# Nanobody mutations against Pseudoalteromonas glutaredoxin

Target glutaredoxin: MVKVALYYTPGCHLCEEALSLALCCVRESDILHQDILESEALVEKFQTSIPVLKSITTGKLLYWPFTQQQIQELVQEDGFNKNS

Starting nanobody, numbered sequentially: QVQLQESGGGLVQAGGSLRLSCAASGSTSSLIRRGWYRQAPGKQRELLASILSYGREIYADSVKDRFTISRDNAKNTVYLQINSLKPEDTAVYYCNSLRWGTGGSLESYWGQGTQVTVSS

Each structure and effect described here came from a computational prediction rather than a measurement.

## S53R/Y54V

S53R/Y54V, in CDR2, was predicted to destabilize the complex relative to the starting design, the first reference. S53 had hydrogen-bonded to target E16 through both backbone and side chain, whereas arginine formed a salt bridge. Valine lost Y54's hydrogen bond to target E17 and most of its packing on H13. The new charge pair apparently did not cover these losses.

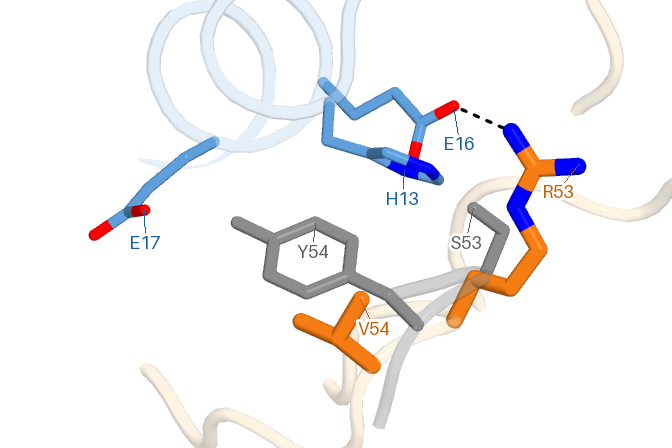
S53R/Y54V near target H13, E16 and E17, with old side chains gray, new ones orange and target residues blue. The close-ups each come from a single predicted structure, whose polar contacts are dashed; some don't hold up in repeat predictions, and the text doesn't count them.

## I32Y/L106S

I32Y/L106S was predicted to destabilize the complex severely. In CDR1, I32 had rested against target E16, while L106 in CDR3 had covered target L19, E28 and H33. The mutant could not be placed reliably, so added bulk at one site and lost hydrophobic surface at the other both remained possible causes.

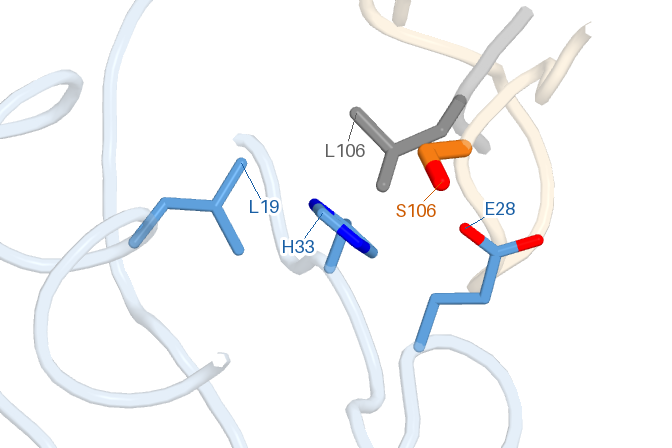
L106S with target L19, E28 and H33.

## I32A/I58V

I32A/I58V was predicted to stabilize the complex and became the reference. Alanine still reached target E16, and V58 in CDR2 touched target S20 as well as L21. Binder W100 gained a hydrogen bond to target H33, although it left L6 and binder L106 left L19. Smaller side chains may have let the helical surface sit more snugly, but neither mutation was tested alone.

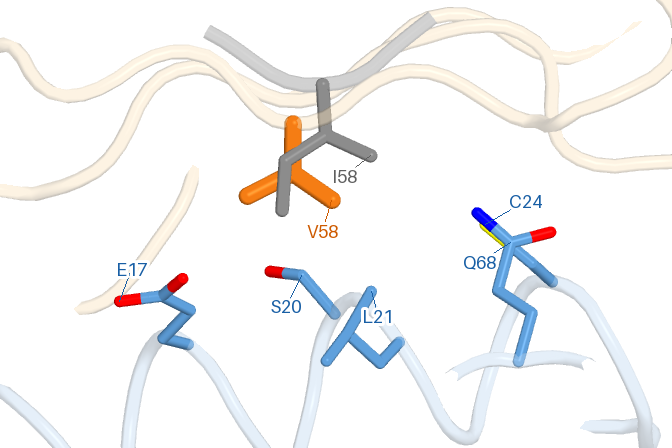
I58V with target E17, S20, L21, C24 and Q68.

## R56N/G104K

For R56N/G104K, the prediction was a large destabilization. Asparagine gave up the CDR2 arginine's salt bridge and packing with target E17. In CDR3, lysine only grazed target H33, Q34 and E38, losing the glycine's backbone hydrogen bond to E38. The W100 bond to target H33 also disappeared. Removing a positive charge from an acidic patch was a plausible part of the cost.

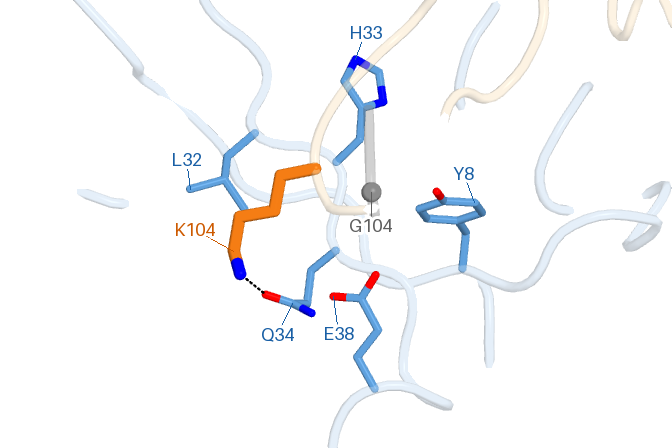
G104K with target Y8, L32, H33, Q34 and E38.

## L98I

L98I, in CDR3, was predicted to destabilize the complex greatly. Leucine had only skimmed target L19, L23 and E28, while isoleucine pressed on E16 and L19 in a shifted pose. Binder R33 and Y37 gained contacts around target S20, but L47 left target L23, L52 left E16, and S53 lost its backbone bond to E16. Closer local packing seemed to come at the expense of the wider interface.

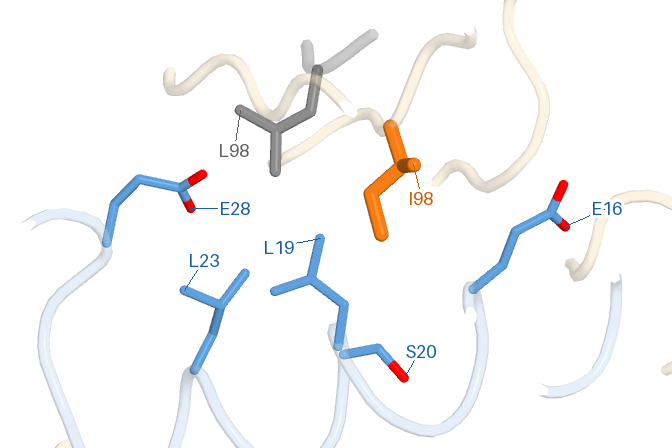
L98I with target E16, L19, S20, L23 and E28.

## S53T/G103R

S53T/G103R was predicted to leave the complex far less stable. It replaced the serine bonded to target E16 and a CDR3 glycine whose backbone bonded to target E38. No dependable pose emerged, leaving it unclear whether threonine's extra methyl or the bulky arginine was responsible.

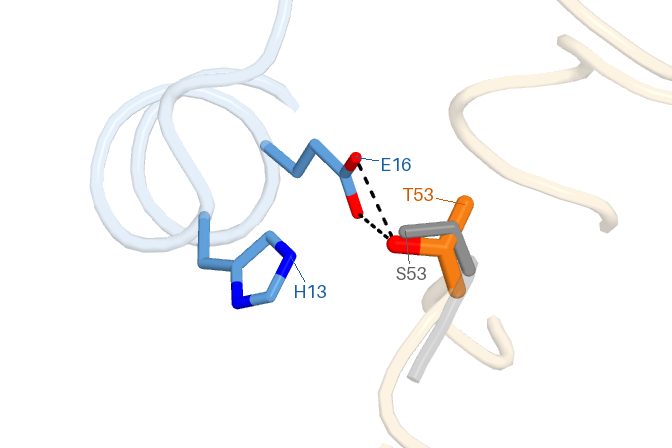
S53T with target H13 and E16.

## R99E

R99E, in CDR3, brought a large predicted destabilization. Neither side chain touched the target consistently, yet neighboring W100 lost its packing on target C15 and E16 and its bond to H33. The charge reversal may have altered the loop or been repelled by the acidic target.

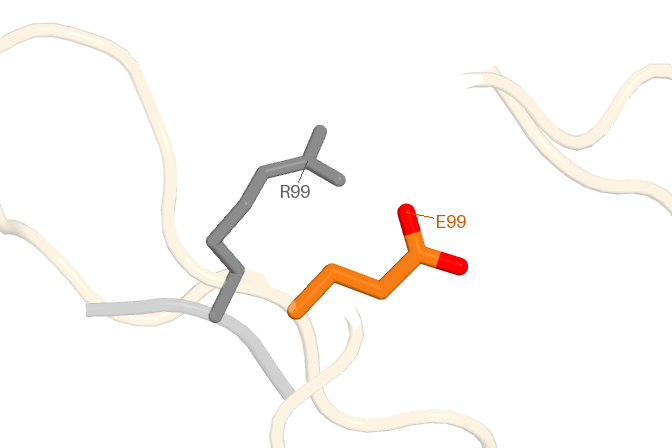
R99E, with no target residue close enough to be drawn.

## S53R

S53R alone was predicted to destabilize the complex sharply. Serine's two hydrogen bonds to target E16 gave way to an uncertain pose. Although arginine had reached E16 in the first mutant, the result suggested that a compact hydrogen-bonding residue suited this site better than a long, charged one.

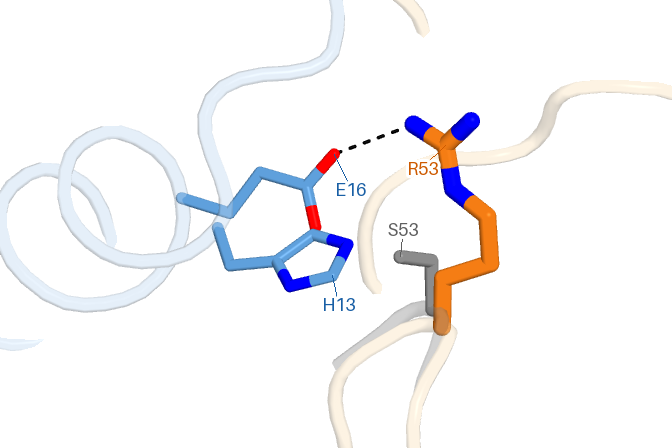
S53R with target H13 and E16.

## Y54F/G101R

With Y54F/G101R, the complex was predicted to lose stability. Phenylalanine kept the packing on target H13 and added E16, while R101 in CDR3 brushed target P10 as well as the Y8 that glycine had approached. W100 regained target L6. These contacts did not explain the decline.

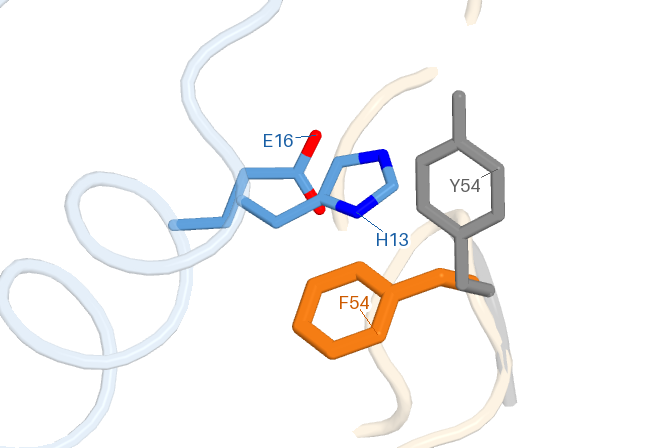
Y54F with target H13 and E16.

## L52V/S53L

L52V/S53L was predicted to destabilize the complex heavily. L52 had lain across target E16 and E17 beside the bonds made by S53, and neither replacement held a steady contact. The pose moved, bringing binder R33 onto those glutamates while R56 lost its packing on E17. This CDR2 pair probably helped set the nanobody's position.

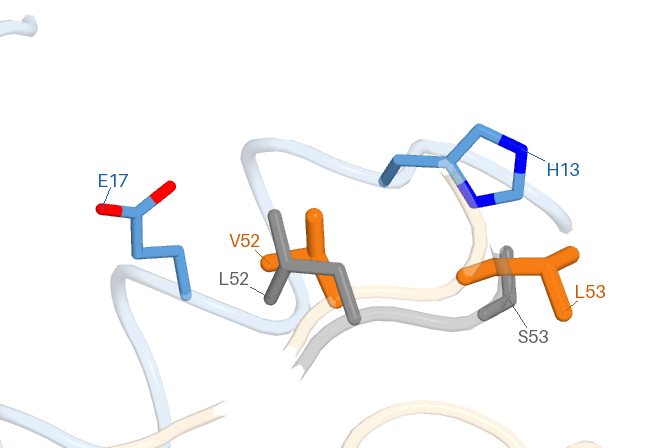
L52V/S53L with target H13 and E17, the old binder laid onto the new pose.

## L106I/S108G

The CDR3 mutant L106I/S108G was predicted to destabilize the complex. Isoleucine added target L19 and I31 to leucine's contacts with E28 and H33, but glycine lacked the hydroxyl that had bonded to E28. In the altered pose, framework L47 left target L23 and C24, and A32 left E16. New bonds from binder R33 and Y37 to target S20 apparently did not compensate.

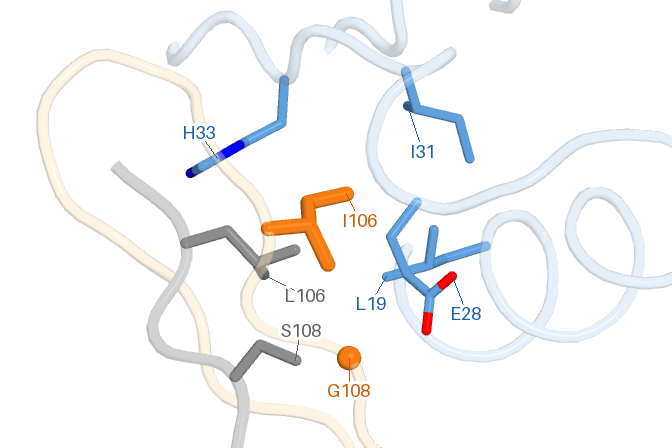
L106I/S108G with target L19, E28, I31 and H33.

## A32L/Y54W

A32L/Y54W led to a steep predicted drop in complex stability. Despite its size, leucine made less contact with target E16 than alanine had, and tryptophan simply kept the packing on H13. W100 again lost target C15, E16 and its H33 bond, suggesting that added bulk had disturbed its seating.

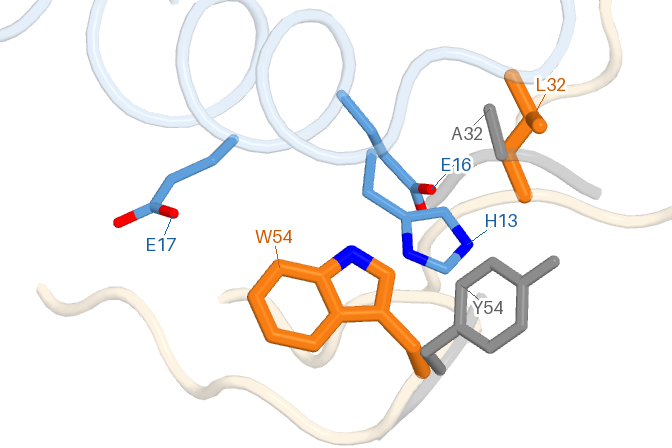
A32L/Y54W with target H13, E16 and E17.

## R33G

R33G, in CDR1, was predicted to stabilize the complex and was carried forward as the reference. Arginine had only marginal contact with target S20 and L23, and glycine had none that persisted. Binder Y54 recovered its hydrogen bond to target E17. Removing a long, little-used side chain may have helped CDR2 settle.

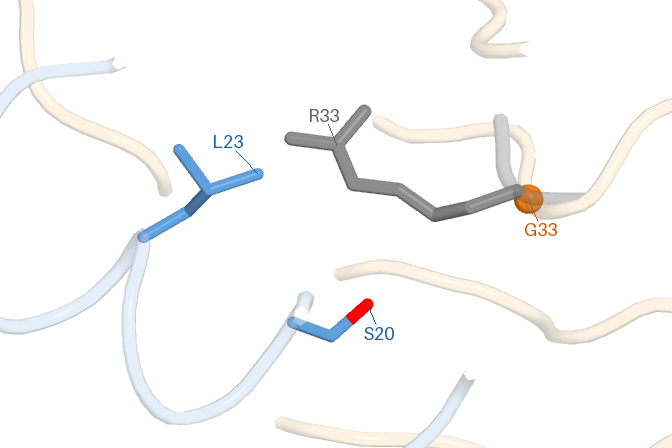
R33G with target S20 and L23.

## V58A/G101V

V58A/G101V was predicted to destabilize the complex substantially. Alanine lost valine's packing on target L21 and scarcely reached S20, while V101, like glycine, only skirted Y8. Binder Y54 traded bonds to target E17 and the H13 backbone for one to the H13 side chain, and framework D61 lost a bond to target Q68. Alanine may have been too short to support this edge.

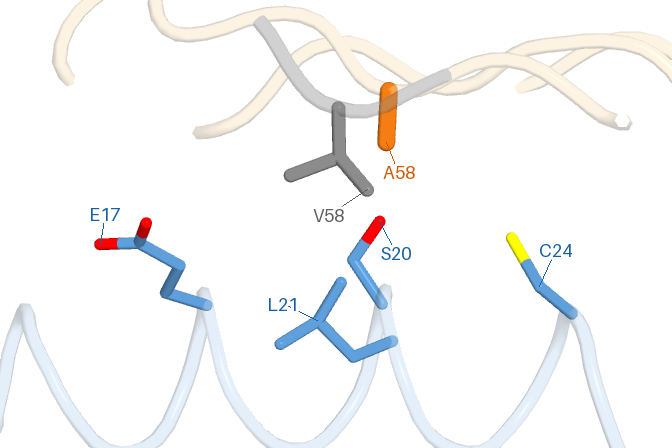
V58A with target E17, S20, L21 and C24.

## S53R

On the reference carrying G33, S53R was again predicted to destabilize the complex severely. The serine's bonds to target E16 were replaced by no reliable arrangement, so removing the arginine from CDR1 had not made one acceptable here.

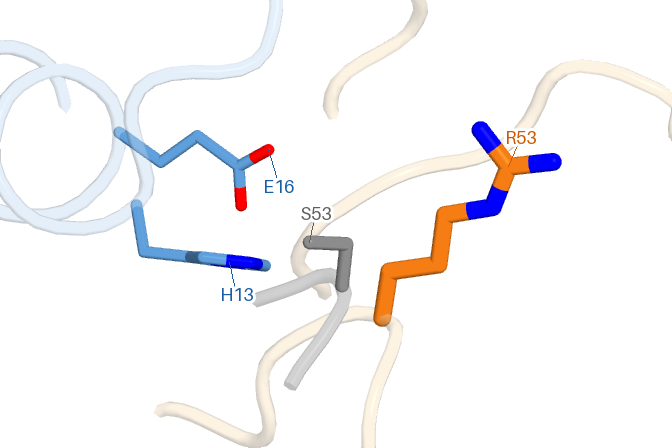
S53R with target H13 and E16.

## L98V/G104S

The prediction for L98V/G104S was a more stable complex, and this mutant became the reference. Valine stayed at the margin of target L19. Where G104 had made only glancing contacts, serine packed against target Q34, bonded to the D35 backbone, and bonded to E38 through both backbone and side chain. W100 also gained packing on target P10. The polar network offered a likely explanation, though the two mutations were not separated.

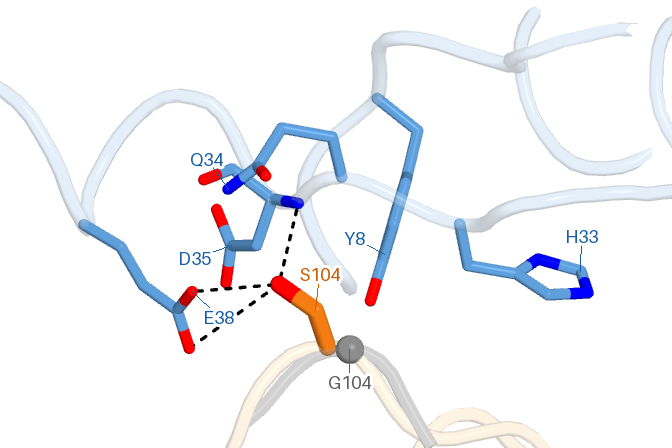
G104S with target Y8, H33, Q34, D35 and E38.

## Y54R/W100L

Y54R/W100L was predicted to make the complex much less stable. Arginine lost tyrosine's packing and backbone bond at target H13 and hardly engaged E17. Leucine retained target Y8, C15 and L19 and touched L6 and H33, but lost P10, E16 and the indole's hydrogen bond to H33. The pose shifted, breaking the bond from binder S50 to target S20. The two aromatic residues had probably served as anchors.

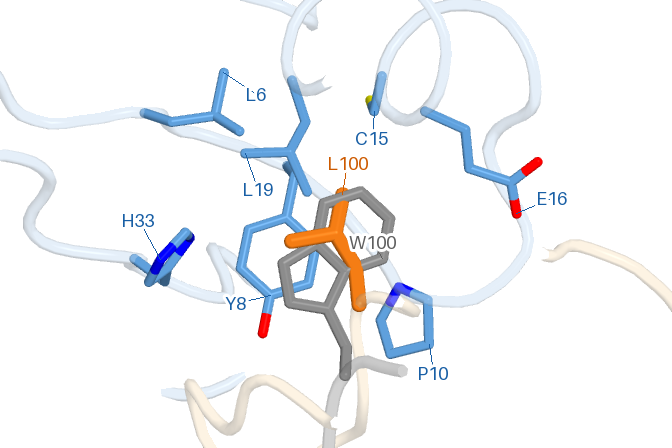
W100L with target L6, Y8, P10, C15, E16, L19 and H33.

## A32Y/L106Y

A32Y/L106Y was predicted to destabilize the complex. Y32 kept alanine's contact with target E16. Y106 retained target E28 and H33, added L19, and hydrogen-bonded to E28. These gains left the outcome unexplained, although every mutant that enlarged position 32 had fared poorly.

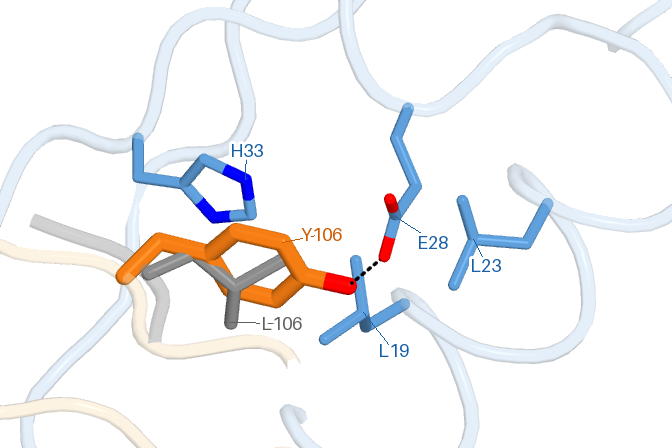
L106Y with target L19, L23, E28 and H33.

## S50F/L106I

S50F/L106I carried a large predicted destabilization. In CDR2, phenylalanine exchanged serine's hydrogen bond to target S20 for packing on S20 and L23, while I106 again added L19. W100 picked up target L6 but lost its H33 bond, and D61 no longer packed on Q68. The extra hydrophobic contact seemed a poor trade for the polar bonds.

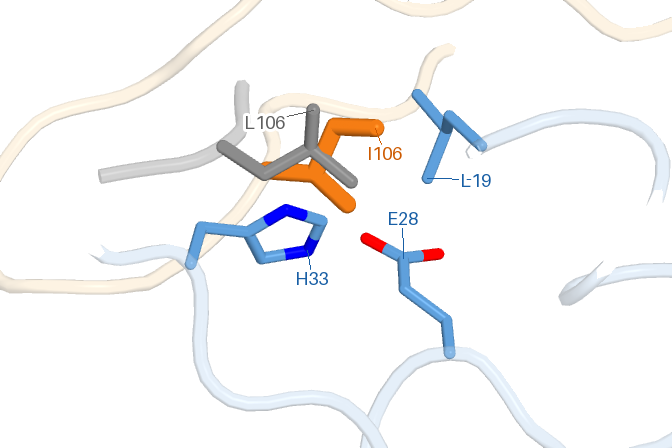
L106I with target L19, E28 and H33.

## Final design and what the predictions favored

The best design combined I32A/R33G/I58V/L98V/G104S. It was predicted to form a far more stable complex than the starting nanobody, with a confidently modelled interface.

Final sequence: QVQLQESGGGLVQAGGSLRLSCAASGSTSSLAGRGWYRQAPGKQRELLASILSYGREVYADSVKDRFTISRDNAKNTVYLQINSLKPEDTAVYYCNSVRWGTGSSLESYWGQGTQVTVSS

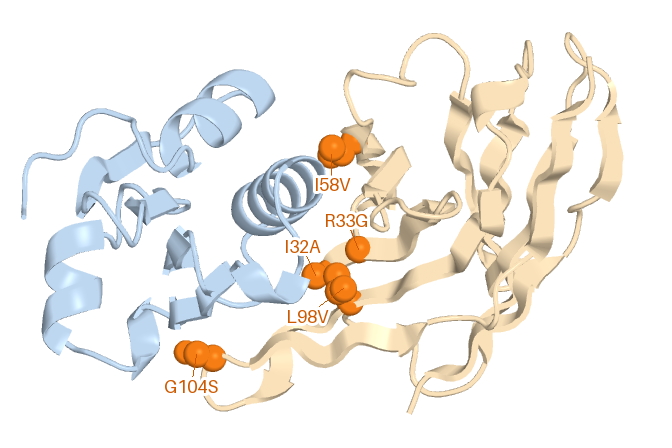
The final complex, with the target pale blue, the binder pale orange and side chains that differ from the start as orange spheres.

Along the target helix containing H13, E16, E17 and S20, the predictions favored small hydrogen-bonding serines at binder positions 50 and 53, leucine at 52, tyrosine at 54 against H13, and arginine at 56 opposite E17. Binder L47 and V58 supplied aliphatic packing on target L23, C24 and L21, while Y59 and D61 bonded to target Q68.

In CDR3, they favored tryptophan at 100, spanning target Y8, P10, C15, E16 and L19 and bonding to H33. L106 covered target E28 and H33, and serines at 104 and 108 offered hydroxyls to the acidic E38 and E28. Small residues were preferred at binder positions 32 and 33.

The clearest mutations to avoid were S53R, L98I and R99E, each predicted to be strongly destabilizing alone. Evidence from paired mutations also argued against bulk at 32 and 50, large or basic replacements at 101, 103 and 104, and trimming 58 to alanine. Added contacts generally brought no predicted benefit when they displaced CDR2 or loosened W100.